Target, the transcriptional regulator MraZ from Oscillospiraceae: MLMGQYEHSIDPKNRINFPAKFREQLGESFILTVGLDECVAVYSAEEWDKLEQKINQLPMSRGRSIKRYFFSNAVTVEPDKQGRILLPTHLREYAHLEKDVIVTGASDHAEIWDVTRWQNYIGHLTSESVAEELDSLEF

Starting binder, a nanobody: QVQLVESGGGLVQSGDSLRLSCTASGRTFRDFIMGWYRQAPGKRRELVADIYSSGYAFYADSVKGRFTISRDNTKDTVYLQMNSLKPEDTAVYYCNALNLEEARDYWGKGTQVTVSS

The two are predicted to dock like this:
């Protein structure tokens, strides 16, 4: 389970030091793609396969559009000896990643956000909207 | 427990425009891929357009260039602007919200759009 937030900076070679705790859970290589929001989504190989299987259960026209969104933008990365990963240009542009980023856990995947966009996203969350979400889940 | 309420359907003339709205409640709206589907009598329900929280949108070929999907994440609402309507666009239009992590979607009751020639 991927939990927590870590601040990092993108280096001159467009790399970030990816959190060691997340690297242990994601494996030796993992997949970067577009998120549902303007962020980069990060999956282990296992969770990536599960996502594909869930998409394959959808009607063909819907599954096709969703596969184009996630799979056409996907790249596999391996951290270097220092634990850094390269952020591809198309994903940096999609998520507007320039300097400072937040790497956050979202249970079955991680997300990489521009710090300012993350702060704006968090600032729009309220206790009421979270409470409504919990009520809609069958707890 | 997501509720979806569509509005904006009606009877219009060929060439006219309509704007459909769908308001969601019960869950965090940003977690959903929102979409519009339509079903004409005797036909299968077909995807019209999808939109992600990022604003990225996908359109069926039959509506591309005429329809625009948009969403307002602060109002938990998705819109379908339908321009240059044709009689072939006559259908019940359904709002759909998909949560990929749960592999579960939710449907509105639908709103009728009728385009006369």
């Amino acid at each position: 389970m991927l939990m927590g937030q870590y601040e990092h900076s993108i280096d001159p070679k467009n790399r970030i030091n990816f959190p060691a705790k997340f690297r242990e859970q994601l494996g030796e290589s993992f997949i970067l793609t577009v998120g549902l929001d303007e962020c980069v989504a990060v999956y282990s190989a296992e969770e990536w396969d599960k996502l594909e299987q869930k998409i394959n259960q959808l009607p063909m026209s819907r599954g096709r559009s969703i596969k184009r969104y996630f799979f056409s933008n996907a790249v596999t990365v391996e951290p270097d000896k220092q634990g850094r990963i390269l952020l591809p240009t198309h994903l940096r542009e999609y998520a507007h990643l320039e300097k400072d980023v937040i790497v956050t856990g979202a249970s079955d995947h991680a997300e990489i956000w521009d710090v300012t966009r993350w702060q704006n996203y968090i600032g729009h969350l309220t206790s009421e909207s979270v409470a409504e979400e919990l009520d809609s889940l069958e707890f | 427990q997501v509720q979806l309420v569509e509005s904006g359907g009606g009877l219009v003339q060929s060439g006219d425009s309509l704007r459909l709205s769908c308001t969601a409640s019960g869950r965090t709206f940003r977690d959903f891929i929102m979409g519009w589907y339509r079903q004409a009598p005797g036909k299968r329900r077909e995807l019209v357009a999808d939109i992600y929280s990022s604003g990225y949108a996908f359109y069926a070929d039959s509506v591309k260039g005429r329809f625009t999907i948009s969403r307002d994440n602060t109002k938990d609402t998705v819109y379908l602007q339908m321009n240059s309507l044709k009689p072939e666009d006559t259908a019940v239009y359904y709002c759909n919200a998909l949560n990929l992590e749960e592999a579960r979607d939710y449907w509105g009751k639908g709103t009728q759009v009728t385009v006369s020639s």

Residues are numbered sequentially along each chain, not by an antibody scheme. The site combines a loop carrying target Leu36, Asp37 and Glu38 with a helical surface carrying Lys54, Arg62, Ile66 and Tyr69. The nanobody's CDR2 meets the loop and Tyr69, CDR3 lies against the helices, and CDR1 reaches toward target Tyr121 and Glu133. All structures and effects here are model predictions, untested by experiment. Each mutant is made from and compared with the template, the best design so far.

Carrying G26N and S54M, the binder is probably much weaker than the template. No reliable pose emerges. In the template, the backbone of binder Gly26 hydrogen-bonds to target Ser136, while binder Ser54 fits against target Asp37 and Glu38 and hydrogen-bonds to Leu36, Tyr69 and Tyr94. Methionine is longer and has no hydroxyl, a plausible cause, though the mutations are not separated.

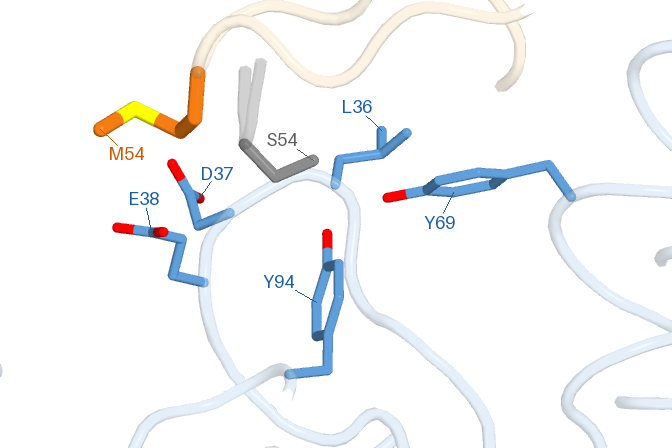
S54M with target Leu36, Asp37, Glu38, Tyr69 and Tyr94; close-ups show the old side chain gray, the new one orange and target residues blue. Throughout, dashed lines are the polar contacts of just the one model drawn; the text counts only contacts that most of the models share.

The predicted grip of the T28A mutant neither tightens nor loosens. Binder Thr28 hydrogen-bonds to and rests on target Glu133, which alanine only grazes, and binder Ala103 also leaves target Lys54. The Glu133 bond appears dispensable.

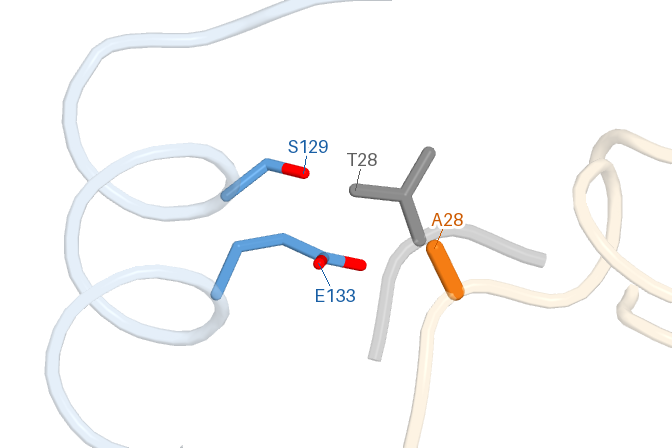
T28A with target Ser129 and Glu133.

What R27S with E101M produces in the model is essentially unaltered binding. Binder position 27 only brushes the target either way. Met101 keeps the backbone hydrogen bond to target Lys54 and removes a negative charge near target Asp108, but binder Leu100 loses contact with target Ile66. Any relief of repulsion brings no net gain.

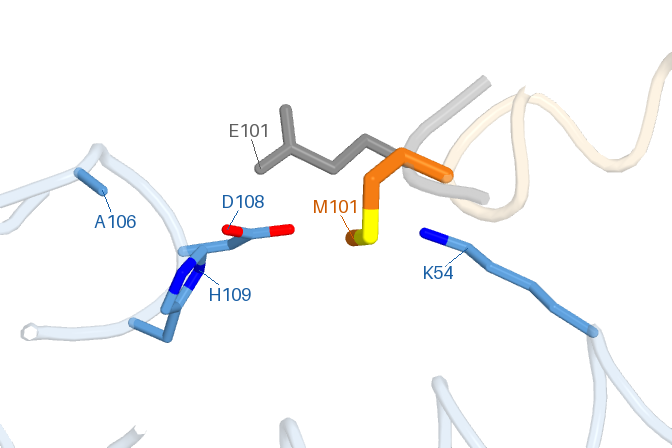
E101M with target Lys54, Ala106, Asp108 and His109.

For I33M, the computed result is a large loss of binding relative to the template. Binder Ile33 sits on target Leu36 and Ile66, and the mutant cannot be placed with confidence. Both side chains are hydrophobic, so the compact, branched shape of isoleucine is probably what suits this patch.

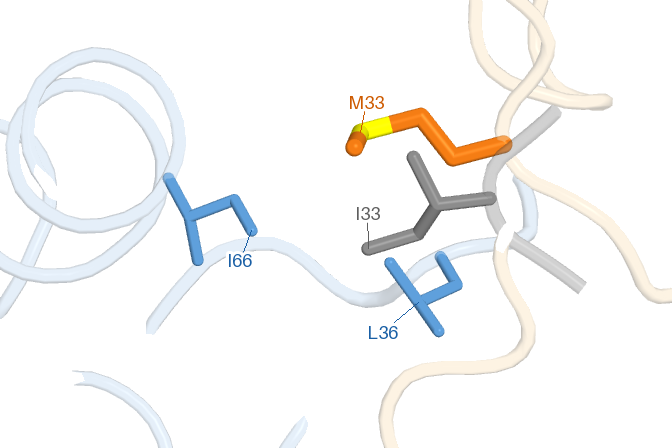
I33M with target Leu36 and Ile66.

In this model, S53K appears to leave the binder worse at binding. Binder Ser53 pairs backbone to backbone with target Leu36 and lies against Asp37. Lysine might seem a good partner for that acid, but the pose becomes uncertain, perhaps because a long side chain hinders the close approach of the backbones.

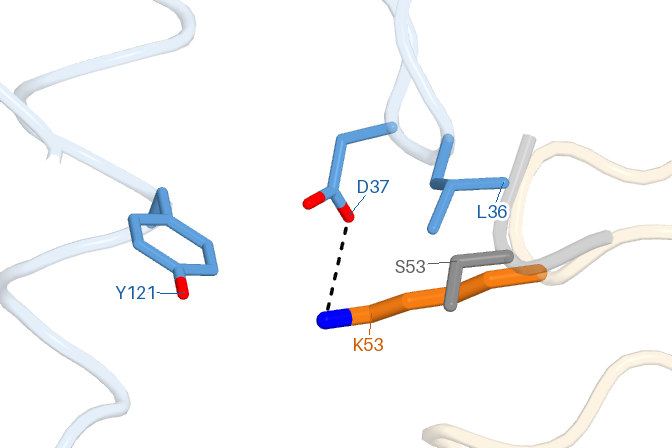
S53K with target Leu36, Asp37 and Tyr121.

With Y52P, the binder is probably weaker than the template. The ring of binder Tyr52 covers target Leu36 and Tyr69, whereas the mutant has no dependable pose. Proline removes that ring and restricts the backbone, which may disturb the neighboring serines.

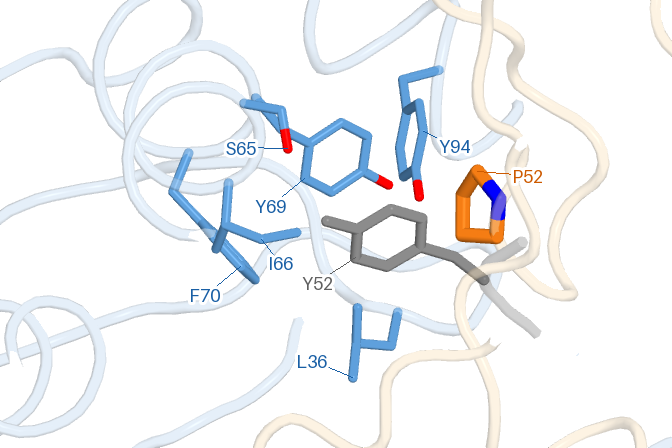
Y52P with target Leu36, Ser65, Ile66, Tyr69, Phe70 and Tyr94.

The modelled grip of the Y52R, E101Y mutant loosens sharply, and its position on the target is unresolved. Arginine brings charge to where binder Tyr52 meets target Leu36 and Tyr69, while tyrosine adds bulk where binder Glu101 bonds to target Lys54. Either could be responsible.

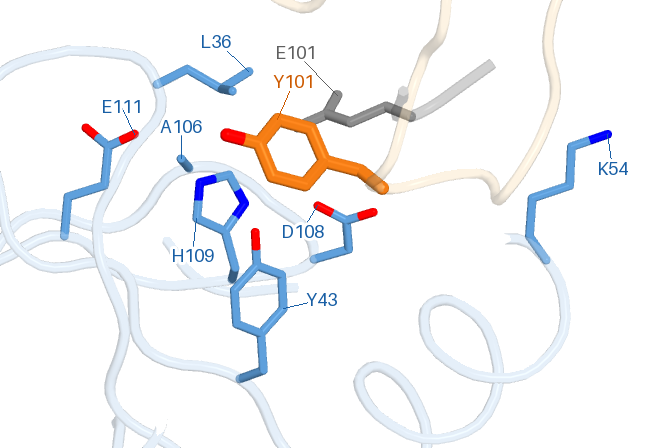
E101Y with target Leu36, Tyr43, Lys54, Ala106, Asp108, His109 and Glu111.

S54N is predicted to produce far weaker binding. No convincing pose remains, and this time the mutation at binder position 54 stands alone. Even a modestly larger polar residue fails to replace serine, suggesting that the niche between the target's acidic loop, Tyr69 and Tyr94 demands a small hydroxyl side chain.

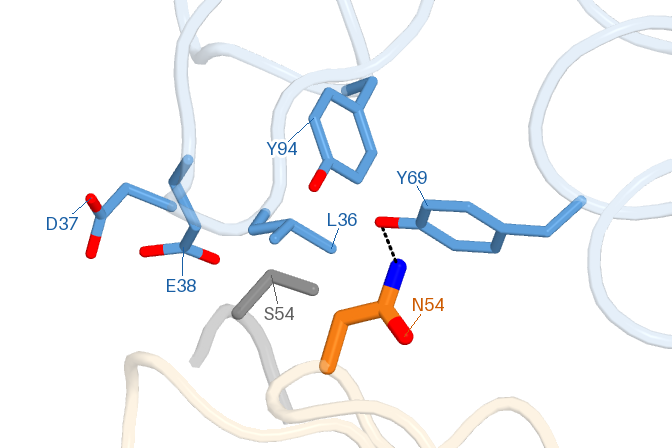
S54N with target Leu36, Asp37, Glu38, Tyr69 and Tyr94.

When Y52W and S54K are examined together, the result is a large predicted loss of binding. The model finds no trustworthy pose. Tryptophan enlarges the ring against target Leu36 and Tyr69, and lysine replaces the serine beside target Asp37 and Glu38. Crowding at position 54 would fit the earlier mutants, so tryptophan cannot be judged separately.

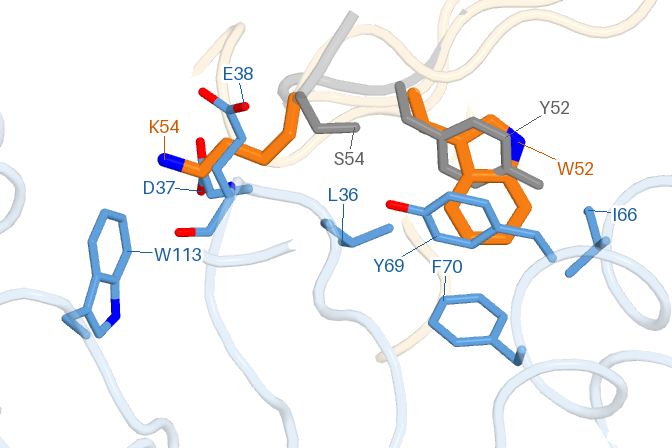
S54K and Y52W laid onto the template's pose, with target Leu36, Asp37, Glu38, Ile66, Tyr69, Phe70 and Trp113.

R27F with L100I appears to leave the modelled binder no better or worse at binding. Binder Phe27 makes no lasting contact. Binder Leu100 touches target Leu51, Ile66 and Phe70, of which isoleucine keeps only Phe70. Meanwhile, binder Glu101 trades its backbone bond to target Lys54 for a salt bridge, Ala103 leaves that lysine, and binder Ser54 settles against target Tyr94. These shifts may offset one another.

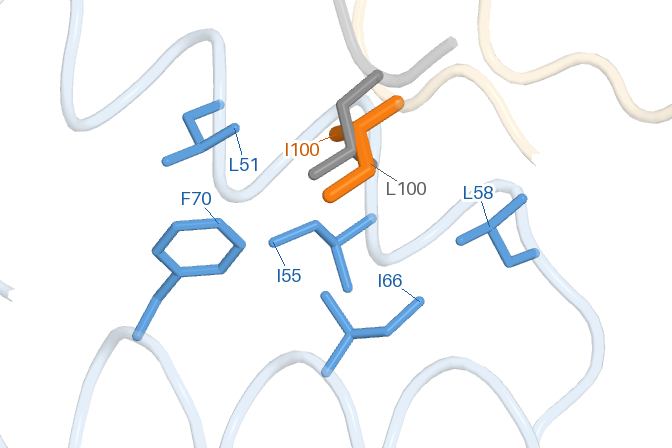
L100I with target Leu51, Ile55, Leu58, Ile66 and Phe70.

Carrying N96L, the binder is probably far weaker than the template. Binder Asn96 hydrogen-bonds to target Arg62, and the mutant has no reliable pose. Leucine is similar in size but cannot accept that bond, so it likely deprives an enclosed charge of a polar partner.

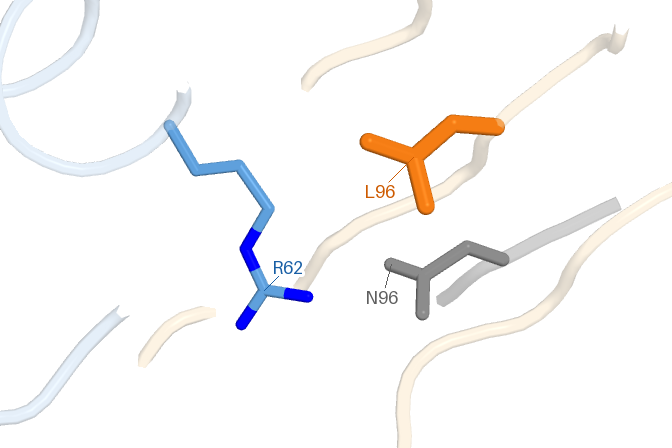
N96L with target Arg62.

The predicted grip of the Y56H, A103V mutant tightens. Binder His56 rests on target Tyr69 as tyrosine did. Val103 keeps alanine's contact with target Lys54 and extends to Gln57, and binder Ile33 gains a backbone hydrogen bond to target Arg62. Valine's extra surface may help, but neither mutation is isolated. Both enter the template.

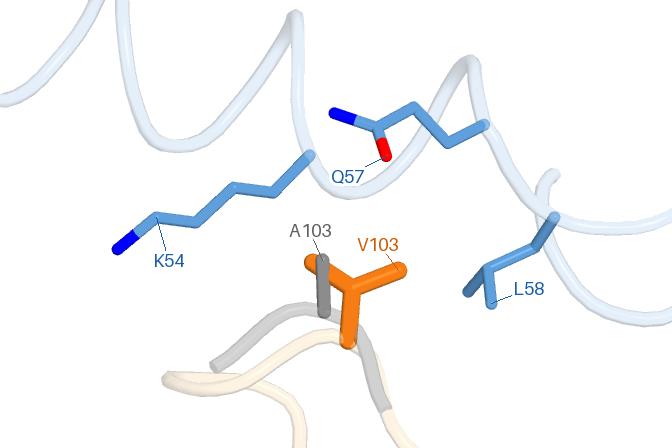
A103V with target Lys54, Gln57 and Leu58.

What R104K produces is essentially unchanged predicted binding. Neither side chain at binder position 104 engages the target steadily, and the charge is conserved. The template keeps arginine.

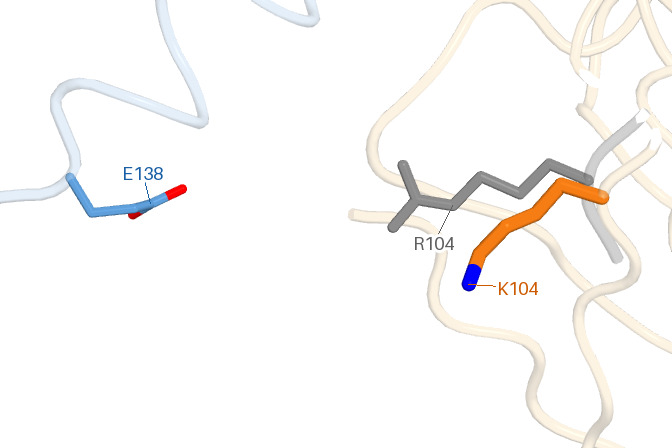
R104K with target Glu138.

For F58N, the computed result is a gain in binding over the template. Binder Phe58 lies on target Ser65 and Tyr69, while asparagine only skims Ser65. Target Arg62 also loses its bond to binder Ile33 and its salt bridge with binder Asp50. These lost contacts do not explain the gain. F58N is carried forward.

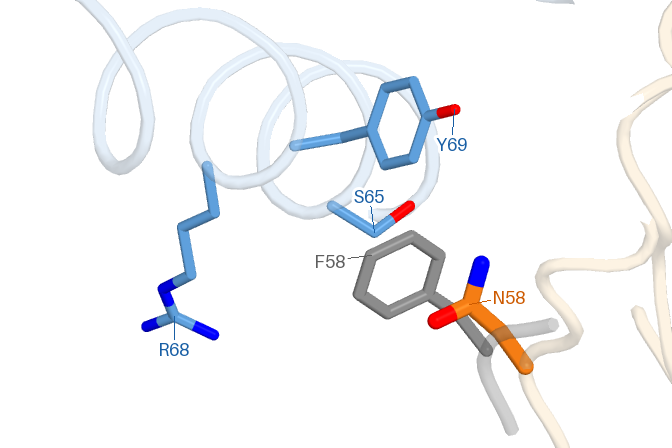
F58N with target Ser65, Arg68 and Tyr69.

In this model, D31N with S53Y leaves the binder much worse at binding, with no well-defined pose. Binder Asp31 hardly reaches target Leu36, whereas Ser53 is bonded to its backbone and lies against Asp37. Bulk at position 53 is the likelier cause, in line with S53K, although D31N may contribute.

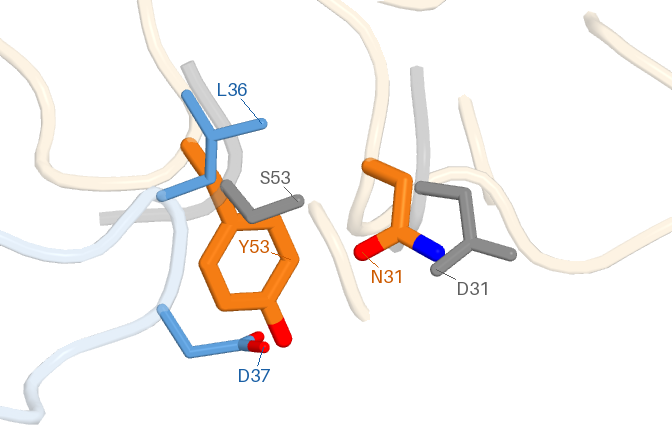
S53Y and D31N with target Leu36 and Asp37.

With G26D, the binder is probably no different in strength from the template. Binder Gly26 has no steady target contact by now, and aspartate adds none. A hydrogen bond appears between binder Asn58 and target Ser65 without evident benefit. Glycine stays.

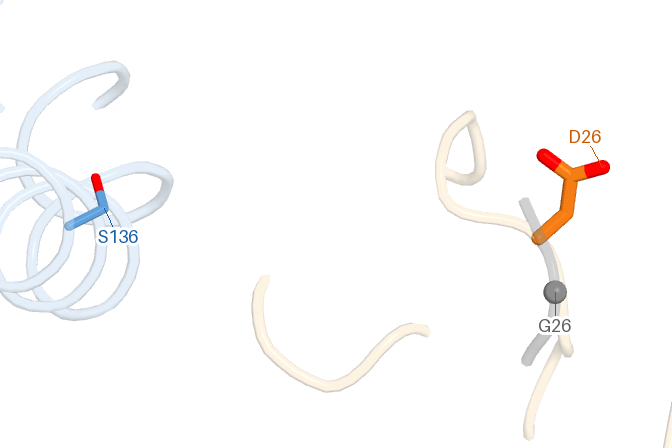
G26D with target Ser136.

The modelled grip of the D50F mutant tightens. Binder Asp50, having lost its salt bridge, only grazes target Arg62. Phenylalanine lies against Arg62, Ser65 and Ile66, and binder Tyr52 shifts from target Leu36 to Ile66. The ring probably replaces an underused charge with close packing. D50F is kept.

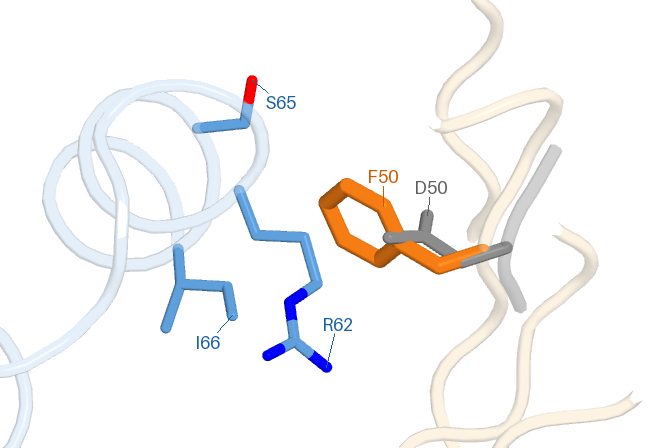
D50F with target Arg62, Ser65 and Ile66.

The best design combines D50F, Y56H, F58N and A103V, and is predicted to bind far better than the starting nanobody, with a confidently modelled interface.

Final binder: QVQLVESGGGLVQSGDSLRLSCTASGRTFRDFIMGWYRQAPGKRRELVAFIYSSGHANYADSVKGRFTISRDNTKDTVYLQMNSLKPEDTAVYYCNALNLEEVRDYWGKGTQVTVSS

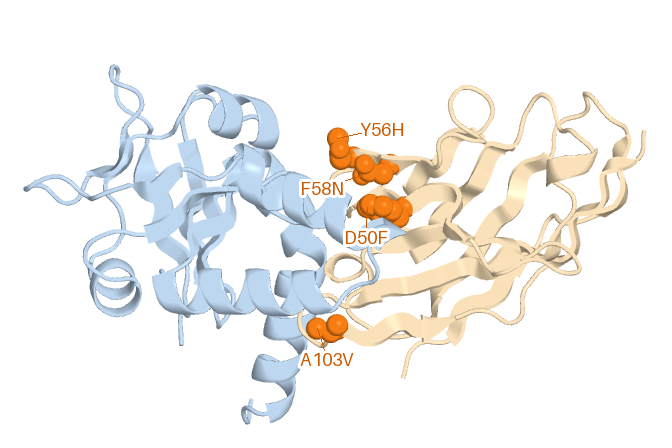
The final complex, with the target pale blue, the binder pale orange and side chains that differ from the start as orange spheres.

At the target's Leu36 to Glu38 loop, the predictions favor small residues: binder Ser53 for backbone pairing, and Ser54 for that and for hydrogen bonds to target Tyr69 and Tyr94. Every mutant with a larger residue at either position fares worse, even with a charge that complements the loop. Binder Arg30 supplies a salt bridge to target Asp37, though it is never varied.

Around target Arg62, they favor polar partners together with nonpolar packing. Binder Asn96, backed by Tyr37 and Asp105, bonds to the arginine, while Leu47, Phe50 and Leu98 lie against it. Nearby, branched Ile33 and aromatic Tyr52 of the binder cover target Leu36, Ile66 and Tyr69, and Leu100 meets target Leu51, Ile55 and Phe70. Methionine at 33, proline at 52 and leucine at 96 are best avoided.

Toward the edge, the predictions favor asparagine over phenylalanine at binder position 58, and His56 with Val103 as a pair. Binder positions 26, 27, 28 and 104 appear to carry little of the interface.